Engineer: A lysine set among acidic residues marks this site on the target, the bacterial S-adenosylmethionine decarboxylase proenzyme.

The target sequence is MAETNRLSVIAAPDPRPPAHGYEGHPRHADRTTPLAIPPKTPFPANDGRLDHFIQRDGILFAGTHLIVDLWHASNLDDLPLVEQALRDAAGRAGATLLNIDLHHFSPNGGISGVAVLAESHISIHTWPEVSYAAVDVFMCGGAQPHKAIEVLKGAFLPGVVTLAEHKRGVVL

The starting design, a 75-residue minibinder, is DEEEEEEQEAVRRRLRRELEAAVAEARRSGLRRGAVQVVRPVPDFSSDFLAALADEAHSYLVSQGFTLTLTLLIQ

Modelled complex:
Amino acid sequence: MAETNRLSVIAAPDPRPPAHGYEGHPRHADRTTPLAIPPKTPFPANDGRLDHFIQRDGILFAGTHLIVDLWHASNLDDLPLVEQALRDAAGRAGATLLNIDLHHFSPNGGISGVAVLAESHISIHTWPEVSYAAVDVFMCGGAQPHKAIEVLKGAFLPGVVTLAEHKRGVVL
Amino acid sequence: DEEEEEEQEAVRRRLRRELEAAVAEARRSGLRRGAVQVVRPVPDFSSDFLAALADEAHSYLVSQGFTLTLTLLIQ
Repeated sequence: MAETNRLSVIAAPDPRPPAHGYEGHPRHADRTTPLAIPPKTPFPANDGRLDHFIQRDGILFAGTHLIVDLWHASNLDDLPLVEQALRDAAGRAGATLLNIDLHHFSPNGGISGVAVLAESHISIHTWPEVSYAAVDVFMCGGAQPHKAIEVLKGAFLPGVVTLAEHKRGVVL
Repeated sequence: DEEEEEEQEAVRRRLRRELEAAVAEARRSGLRRGAVQVVRPVPDFSSDFLAALADEAHSYLVSQGFTLTLTLLIQ
């Protein structure tokens, strides 16, 4: 799988207000009202309403969401080990664990659950029969969610990891 | 260690060049906003490097009006 396509640009719909005849002016986006110059952002950065967001590397956002696939993984049906891995992952990331709820379906049927954090969550679902686990790590504040990945790799010993990262709540 | 650092820097530079090219192409097509998806195989680098790589890529694209989903295939 070495030389797969790695880059694409997908056009997103422009979220501008619709241009319709009710306002009596431009029916399309190419017309402008001389007095209607909107602010660059809908929310001023310094008004304090976004002070719970993260400001890092020149961007303002709510949190980091890691979507993780663990392939060729082990220990996926071991309920105490999975629980401890989630506790350790939260701690290593600097997050505060509030609650953890795991369901073990049956011997070799896998485990599903969530660790609820003050900073958001870690969730897991395992498929021991195909040696695969799906993990979400979503953290806001000062937590370091990538540190959680190191713990999960040590606990489940995957041969291949797919890590998709999205910054959530980005203020453009 | 030195060899890994050279690989890391090469990945960083290559990703930046690709993102810059994607923005330039989007602008030539008249797009001011959009979503960029990158799927990229990488060696099993440290979590600190992978976090920094992702932060740099997101920061650049957001500054240009684009969102990013960065998918790393870590082997």

How do they meet?

Analyst: Every structure and outcome here is computed, with nothing measured in an assay. The lysine is target Lys167, which joins target Arg56 in salt bridges to binder Asp55, on the binder's second helix. The binder's second strand pairs with the target strand from Val161 to His166, while its first strand follows the target's N-terminal stretch. From here on, residues are the binder's unless I assign them to the target, and the template is the best design so far.

Engineer: How does the first trial, Ser59Ala with Leu68Met, change affinity for the target?

Analyst: It is predicted to lower it sharply. In the template, Ser59 on the second helix hydrogen-bonds to the backbone of target Asp57, and Leu68 on the second strand makes a backbone hydrogen bond to target His166. The variant has no reliable placement. Losing the serine hydroxyl may matter, but the mutations cannot be separated.

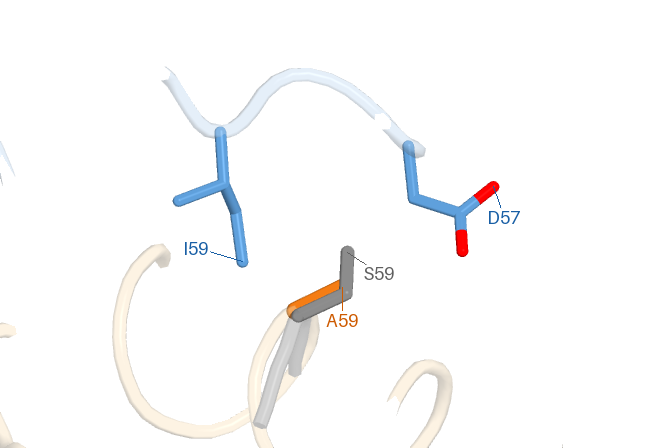
Ser59Ala near target Asp57 and Ile59, with the old side chain gray, the new one orange and target residues blue. These views use one predicted model apiece and draw its polar contacts as dashes; the text counts only contacts that most of the models share.

Engineer: Do Phe66Tyr and Leu72Gly favour or disfavour binding?

Analyst: They strongly disfavour predicted binding. On the second strand, Phe66 grazes target Val9 and Leu72 pairs its backbone with target Leu163. The mutated complex is too uncertain to read, though a flexible glycine could loosen that strand.

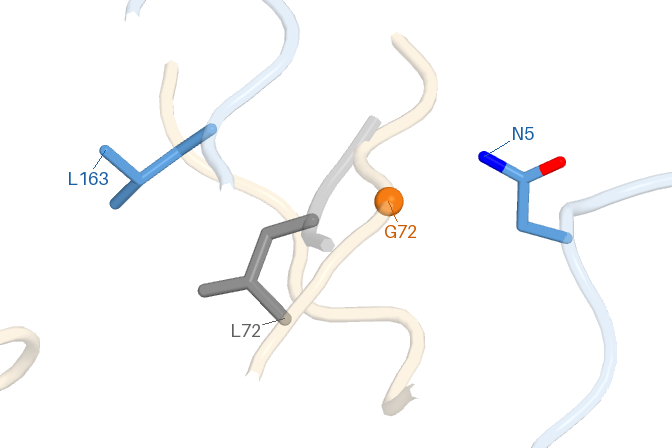
Leu72Gly with target Asn5 and Leu163.

Engineer: Is Val39Ser deleterious to binding?

Analyst: No, it is predicted to be advantageous, and it enters the template. This first-strand position keeps its backbone hydrogen bond with target Arg6, while Leu73 loses its packing against target Thr162. These contacts do not explain the gain.

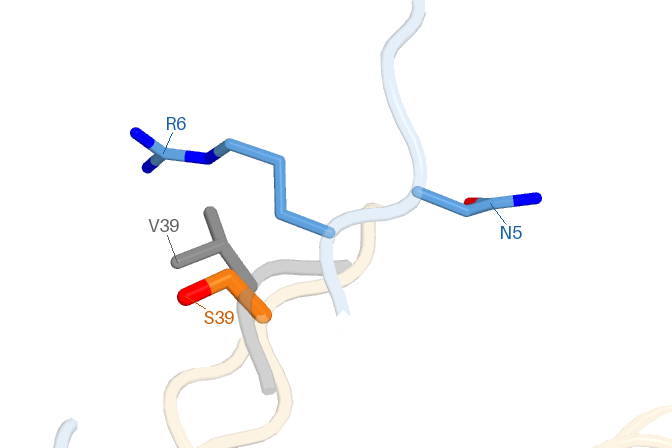
Val39Ser with target Asn5 and Arg6.

Engineer: Where does Ser39Gly with Leu70Ile stand relative to the template?

Analyst: Behind it in predicted binding. Gly39 loses the backbone bond to target Arg6, whereas Ile70 on the second strand preserves the pairing with target Glu165. That points toward the glycine without isolating it.

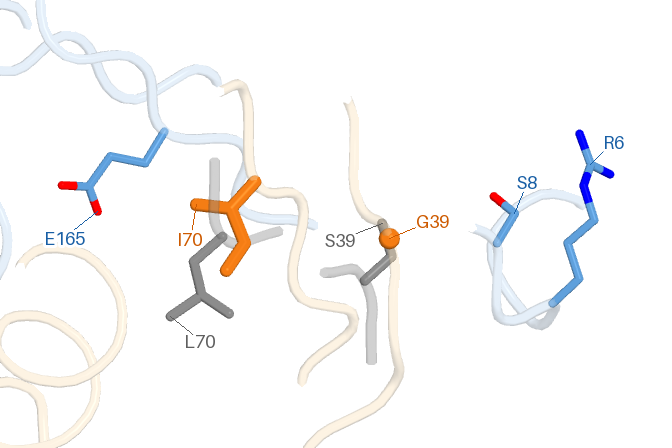
Leu70Ile and Ser39Gly with target Arg6, Ser8 and Glu165.

Engineer: What do Ser39Ala and His58Met do to affinity?

Analyst: They are expected to lower it. Alanine also gives up the bond to target Arg6. On the second helix, His58 rests against target Glu165 and Lys167, while methionine rests against target Ile59 and Lys167. A polar ring may suit that charged pair better, but either mutation could be responsible.

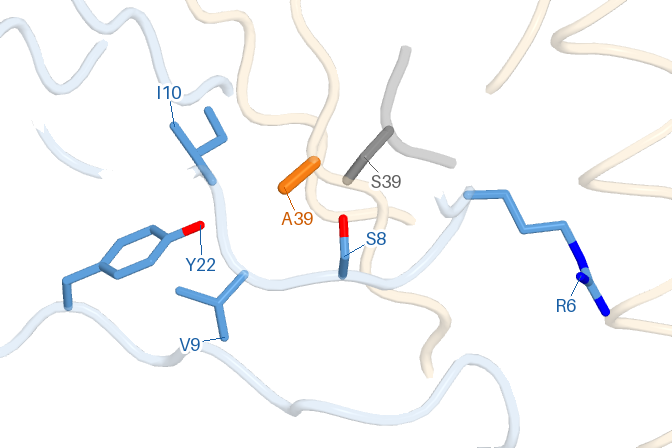
Ser39Ala with target Arg6, Ser8, Val9, Ile10 and Tyr22.

Engineer: Comment on whether Leu50Ala favours or disfavours binding.

Analyst: It heavily disfavours binding in the prediction. Leu50, on the second helix, only brushes target His146, yet the alanine variant cannot be placed with confidence. So light a contact hardly explains this; perhaps the leucine supports the binder's own fold.

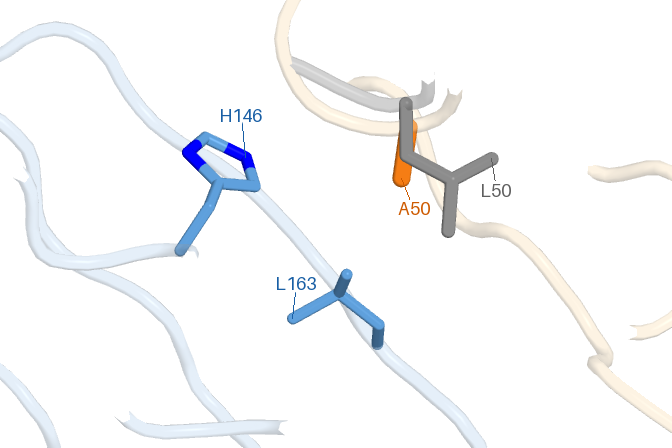
Leu50Ala with target His146 and Leu163.

Engineer: Is Phe66Ala with Leu72Ile deleterious?

Analyst: Yes, severely so for modelled binding. In the template, Phe66 lightly touches target Leu172 and Leu72 pairs with target Leu163. No dependable arrangement emerges for the variant. Isoleucine generally suits strands, so the missing aromatic ring is a suspect, but both trials at these positions change them together.

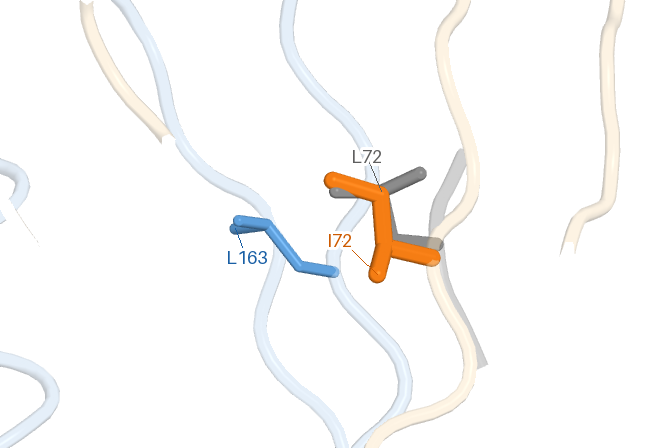
Leu72Ile with target Leu163.

Engineer: Where does Asp55Lys stand against the template?

Analyst: Behind it in computed binding. Asp55 bridges to target Arg56 and Lys167, despite lying near the like charges of target Asp57 and Glu165. Lysine trades those bridges for one with target Asp57. This mixed patch seems better engaged through its basic residues.

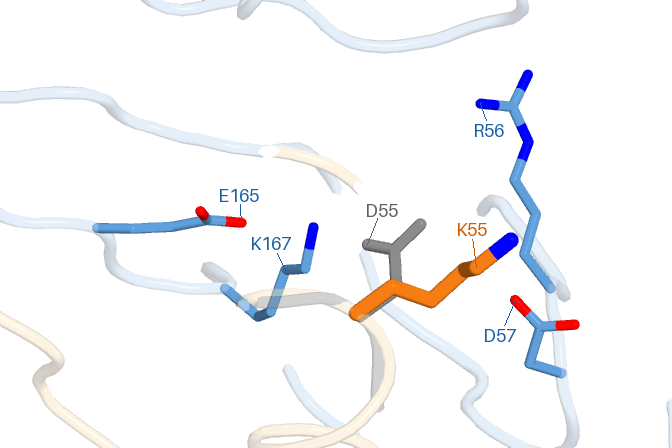
Asp55Lys with target Arg56, Asp57, Glu165 and Lys167.

Engineer: How do Ser47Ala and Leu73Thr change affinity?

Analyst: They are predicted to raise it, and both carry forward. Ser47, on the second helix, sits against target His146 and Glu150. Alanine keeps those contacts and adds packing with target Lys147 and a backbone hydrogen bond to target Glu150. On the second strand, Leu73 leans on target Val160, which threonine only skims. Alanine's preference for helices may help, though neither mutation is tested alone.

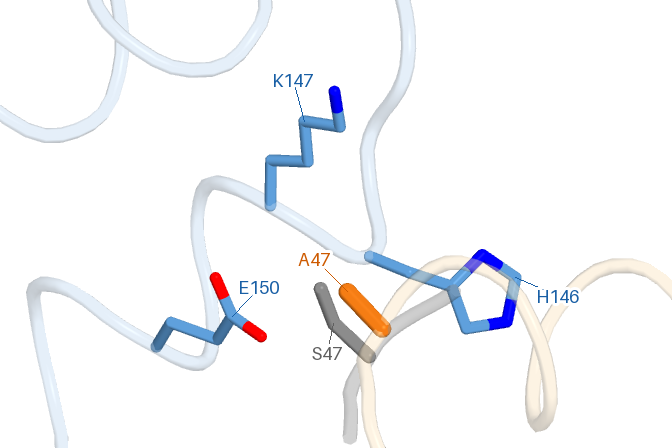
Ser47Ala with target His146, Lys147 and Glu150.

Engineer: Does Glu18Arg favour or disfavour binding?

Analyst: It disfavours predicted binding. Glu18, on the first helix, scarcely reaches target Leu7. Arginine packs against that leucine, and the binder shifts on the target. The closer contact may come at the expense of the overall fit.

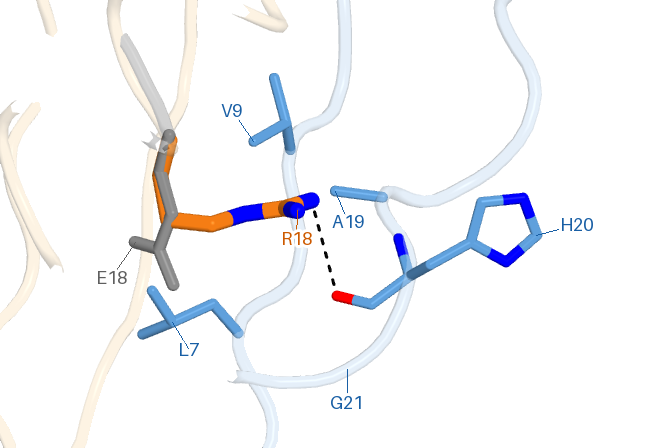
Glu18Arg with target Leu7, Val9 and His20, the old binder overlaid on the new pose.

Engineer: Is Leu31Phe deleterious to binding?

Analyst: Yes, it is modelled as deleterious. Either side chain at this loop position rests on target Ala11, and the variant gains a hydrogen bond from Glu18 to target Asn5. The contacts leave the decline unexplained.

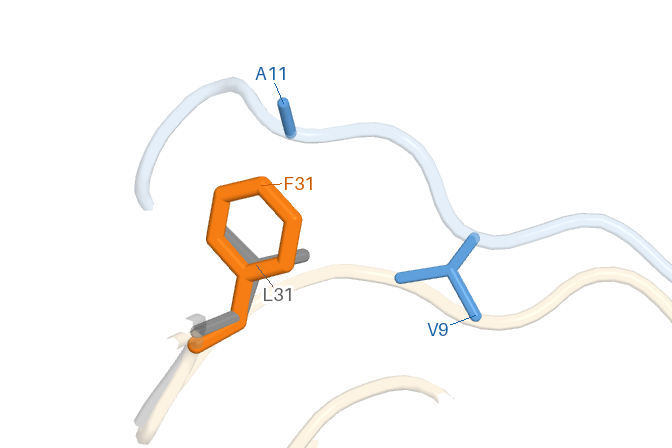
Leu31Phe with target Val9 and Ala11.

Engineer: Where does the Val62His variant stand?

Analyst: Behind the template in predicted binding. Both residues, on the second helix, contact target Ile59, Val170 and Leu172, a hydrophobic patch that probably prefers valine to a larger polar ring. Elsewhere, Pro41 gains contact with target Asn5, but Thr69 loses its hydrogen bond to target His166.

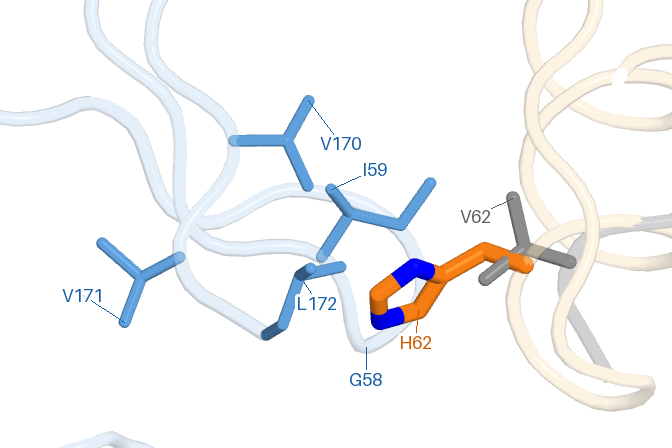
Val62His with target Ile59, Val170 and Leu172.

Engineer: How do Ala22Gly, Arg33Glu and Ile74Glu change affinity?

Analyst: They are expected to lower it greatly. In the template, Ala22 on the first helix touches target Leu7, Arg33 in a loop forms a salt bridge with target Asp14, and Ile74 on the second strand pairs with target Val161. The variant's position is unresolved. A loosened helix, charge repulsion and an acid beside a nonpolar residue are all plausible causes.

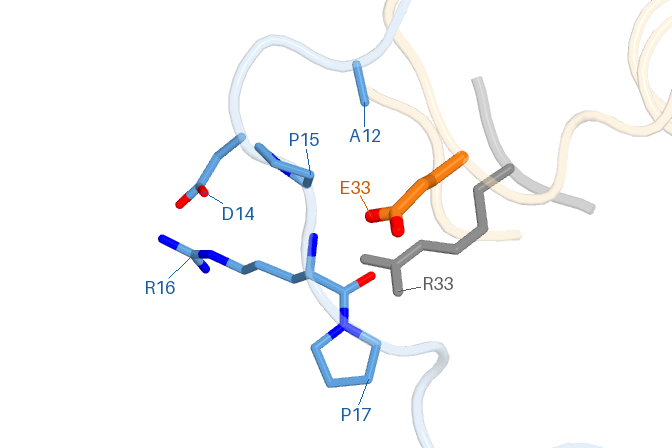
Arg33Glu with target Ala12, Asp14, Pro15, Arg16 and Pro17.

Engineer: Does combining Glu18Arg and Leu31Phe favour or disfavour binding?

Analyst: It strongly disfavours computed binding. Phe31 still contacts target Ala11, but the binder moves, and position 18 goes from grazing target Leu7 to grazing target Asn5. Val38 loses its packing on target Leu7, while His58 gains a hydrogen bond to the backbone of target Glu165. Each mutation is unfavourable alone, and neither rescues the other.

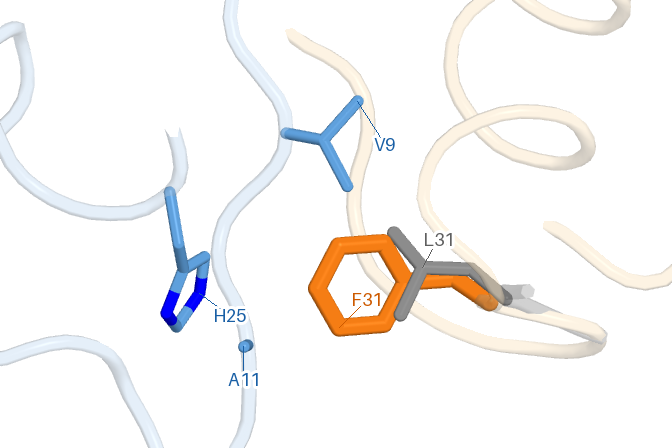
Leu31Phe with target Val9, Ala11 and His25, the old binder overlaid on the new pose.

Engineer: Is Glu18Arg with Gln37Asp deleterious?

Analyst: Yes, markedly so in the prediction. In the template, Glu18 just reaches target Leu7, while Gln37 on the first strand pairs with target Ser8 and lies against target Ile10. The variant yields no trustworthy contacts. Glu18Arg is already unfavourable by itself, and this trial cannot show what Gln37Asp does without it.

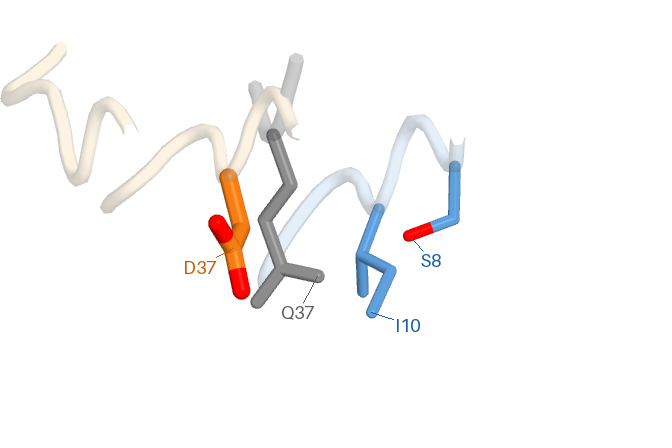
Gln37Asp with target Ser8 and Ile10.

Engineer: Where does the variant with Val36Leu, Gln37Asp and Ala54Gly stand?

Analyst: Ahead in predicted binding, so it becomes the template. The binder shifts, and first-strand positions 36 and 37 no longer hold steady contacts: the former's light touch on target residues 7 to 9 goes, as does the latter's pairing with target Ser8. Ala22 and Val38 also leave target Leu7. On the second helix, Gly54 only brushes target Glu165, as alanine does. These losses do not explain the gain, and no single mutation earns the credit, but those N-terminal contacts appear dispensable.

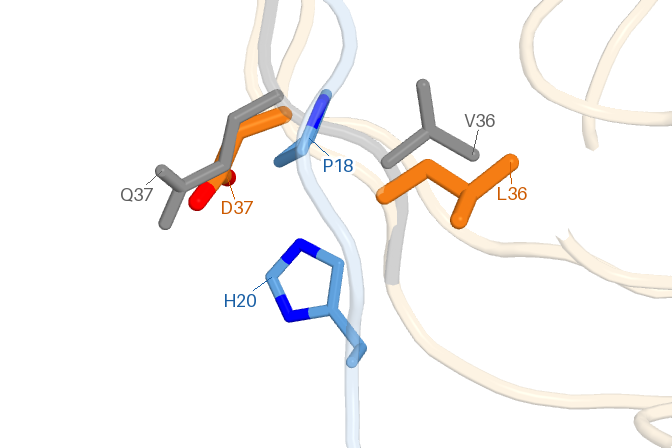
Gln37Asp and Val36Leu with target Pro18 and His20, the old binder overlaid on the new pose.

Engineer: What do Arg33Lys, Asp37Gly and Arg40Glu do to affinity?

Analyst: They are predicted to lower it steeply. In this template, Arg33 packs against target His28 and hydrogen-bonds to it. Lysine makes no lasting contact, and the binder is displaced. First-strand positions 37 and 40 have no steady partner before or after. Arginine's flat guanidinium group may matter, though the other mutations could disturb the fold.

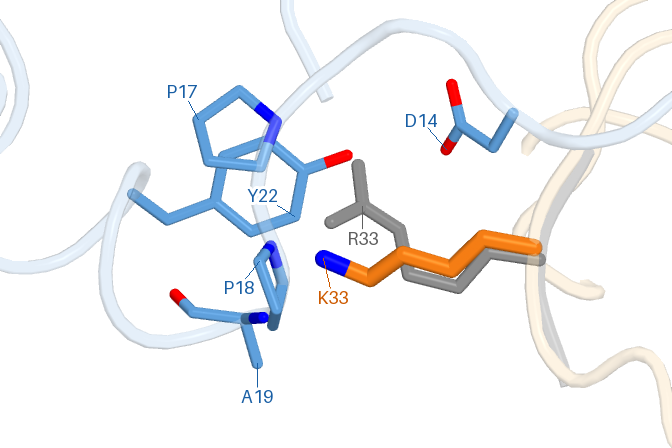
Arg33Lys with target Asp14, Pro17, Pro18, Ala19 and Tyr22, the old binder overlaid on the new pose.

Engineer: Which design is best overall?

Analyst: The one carrying Val36Leu, Gln37Asp, Val39Ser, Ser47Ala, Ala54Gly and Leu73Thr. Its predicted binding is far better than the starting design's, and its interface is modelled with confidence.

Its sequence is DEEEEEEQEAVRRRLRRELEAAVAEARRSGLRRGALDVSRPVPDFSADFLAALGDEAHSYLVSQGFTLTLTLTIQ

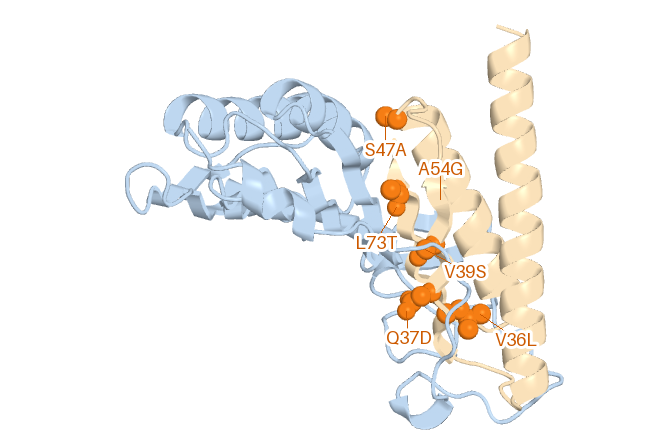
The whole final complex, with the target pale blue, the binder pale orange and side chains that differ from the start as orange spheres.

Engineer: What does this target want from a binder?

Analyst: The predictions favour a strand and a helix working together. Leu70, Leu72 and Ile74 pair their backbones with target Glu165, Leu163 and Val161, while Leu68 and Thr69 hydrogen-bond to target His166, so strand-forming residues are the natural choice there.

Along the helix, they favour an acid at 55 for target Arg56 and Lys167, and a compact nonpolar residue at 62 for target Ile59 and Val170. The best design also has alanines at 47 and 51 against target His146, His58 against target Glu165 and Lys167, and Ser59 bonded to target Asp57. Asp44 and Asp48 bridge to target Lys153 and Lys147, though no trial tests them. In the loop, Arg33 reaches target His28, whereas pairing with the target's N-terminal stretch seems optional.

The predictions argue against lysine at 55, histidine at 62, arginine at 18, phenylalanine at 31 and trimming Leu50 to alanine. They also favour keeping Arg33, Ser39, Phe66 and Leu72, though the evidence against replacing those comes from combined mutations.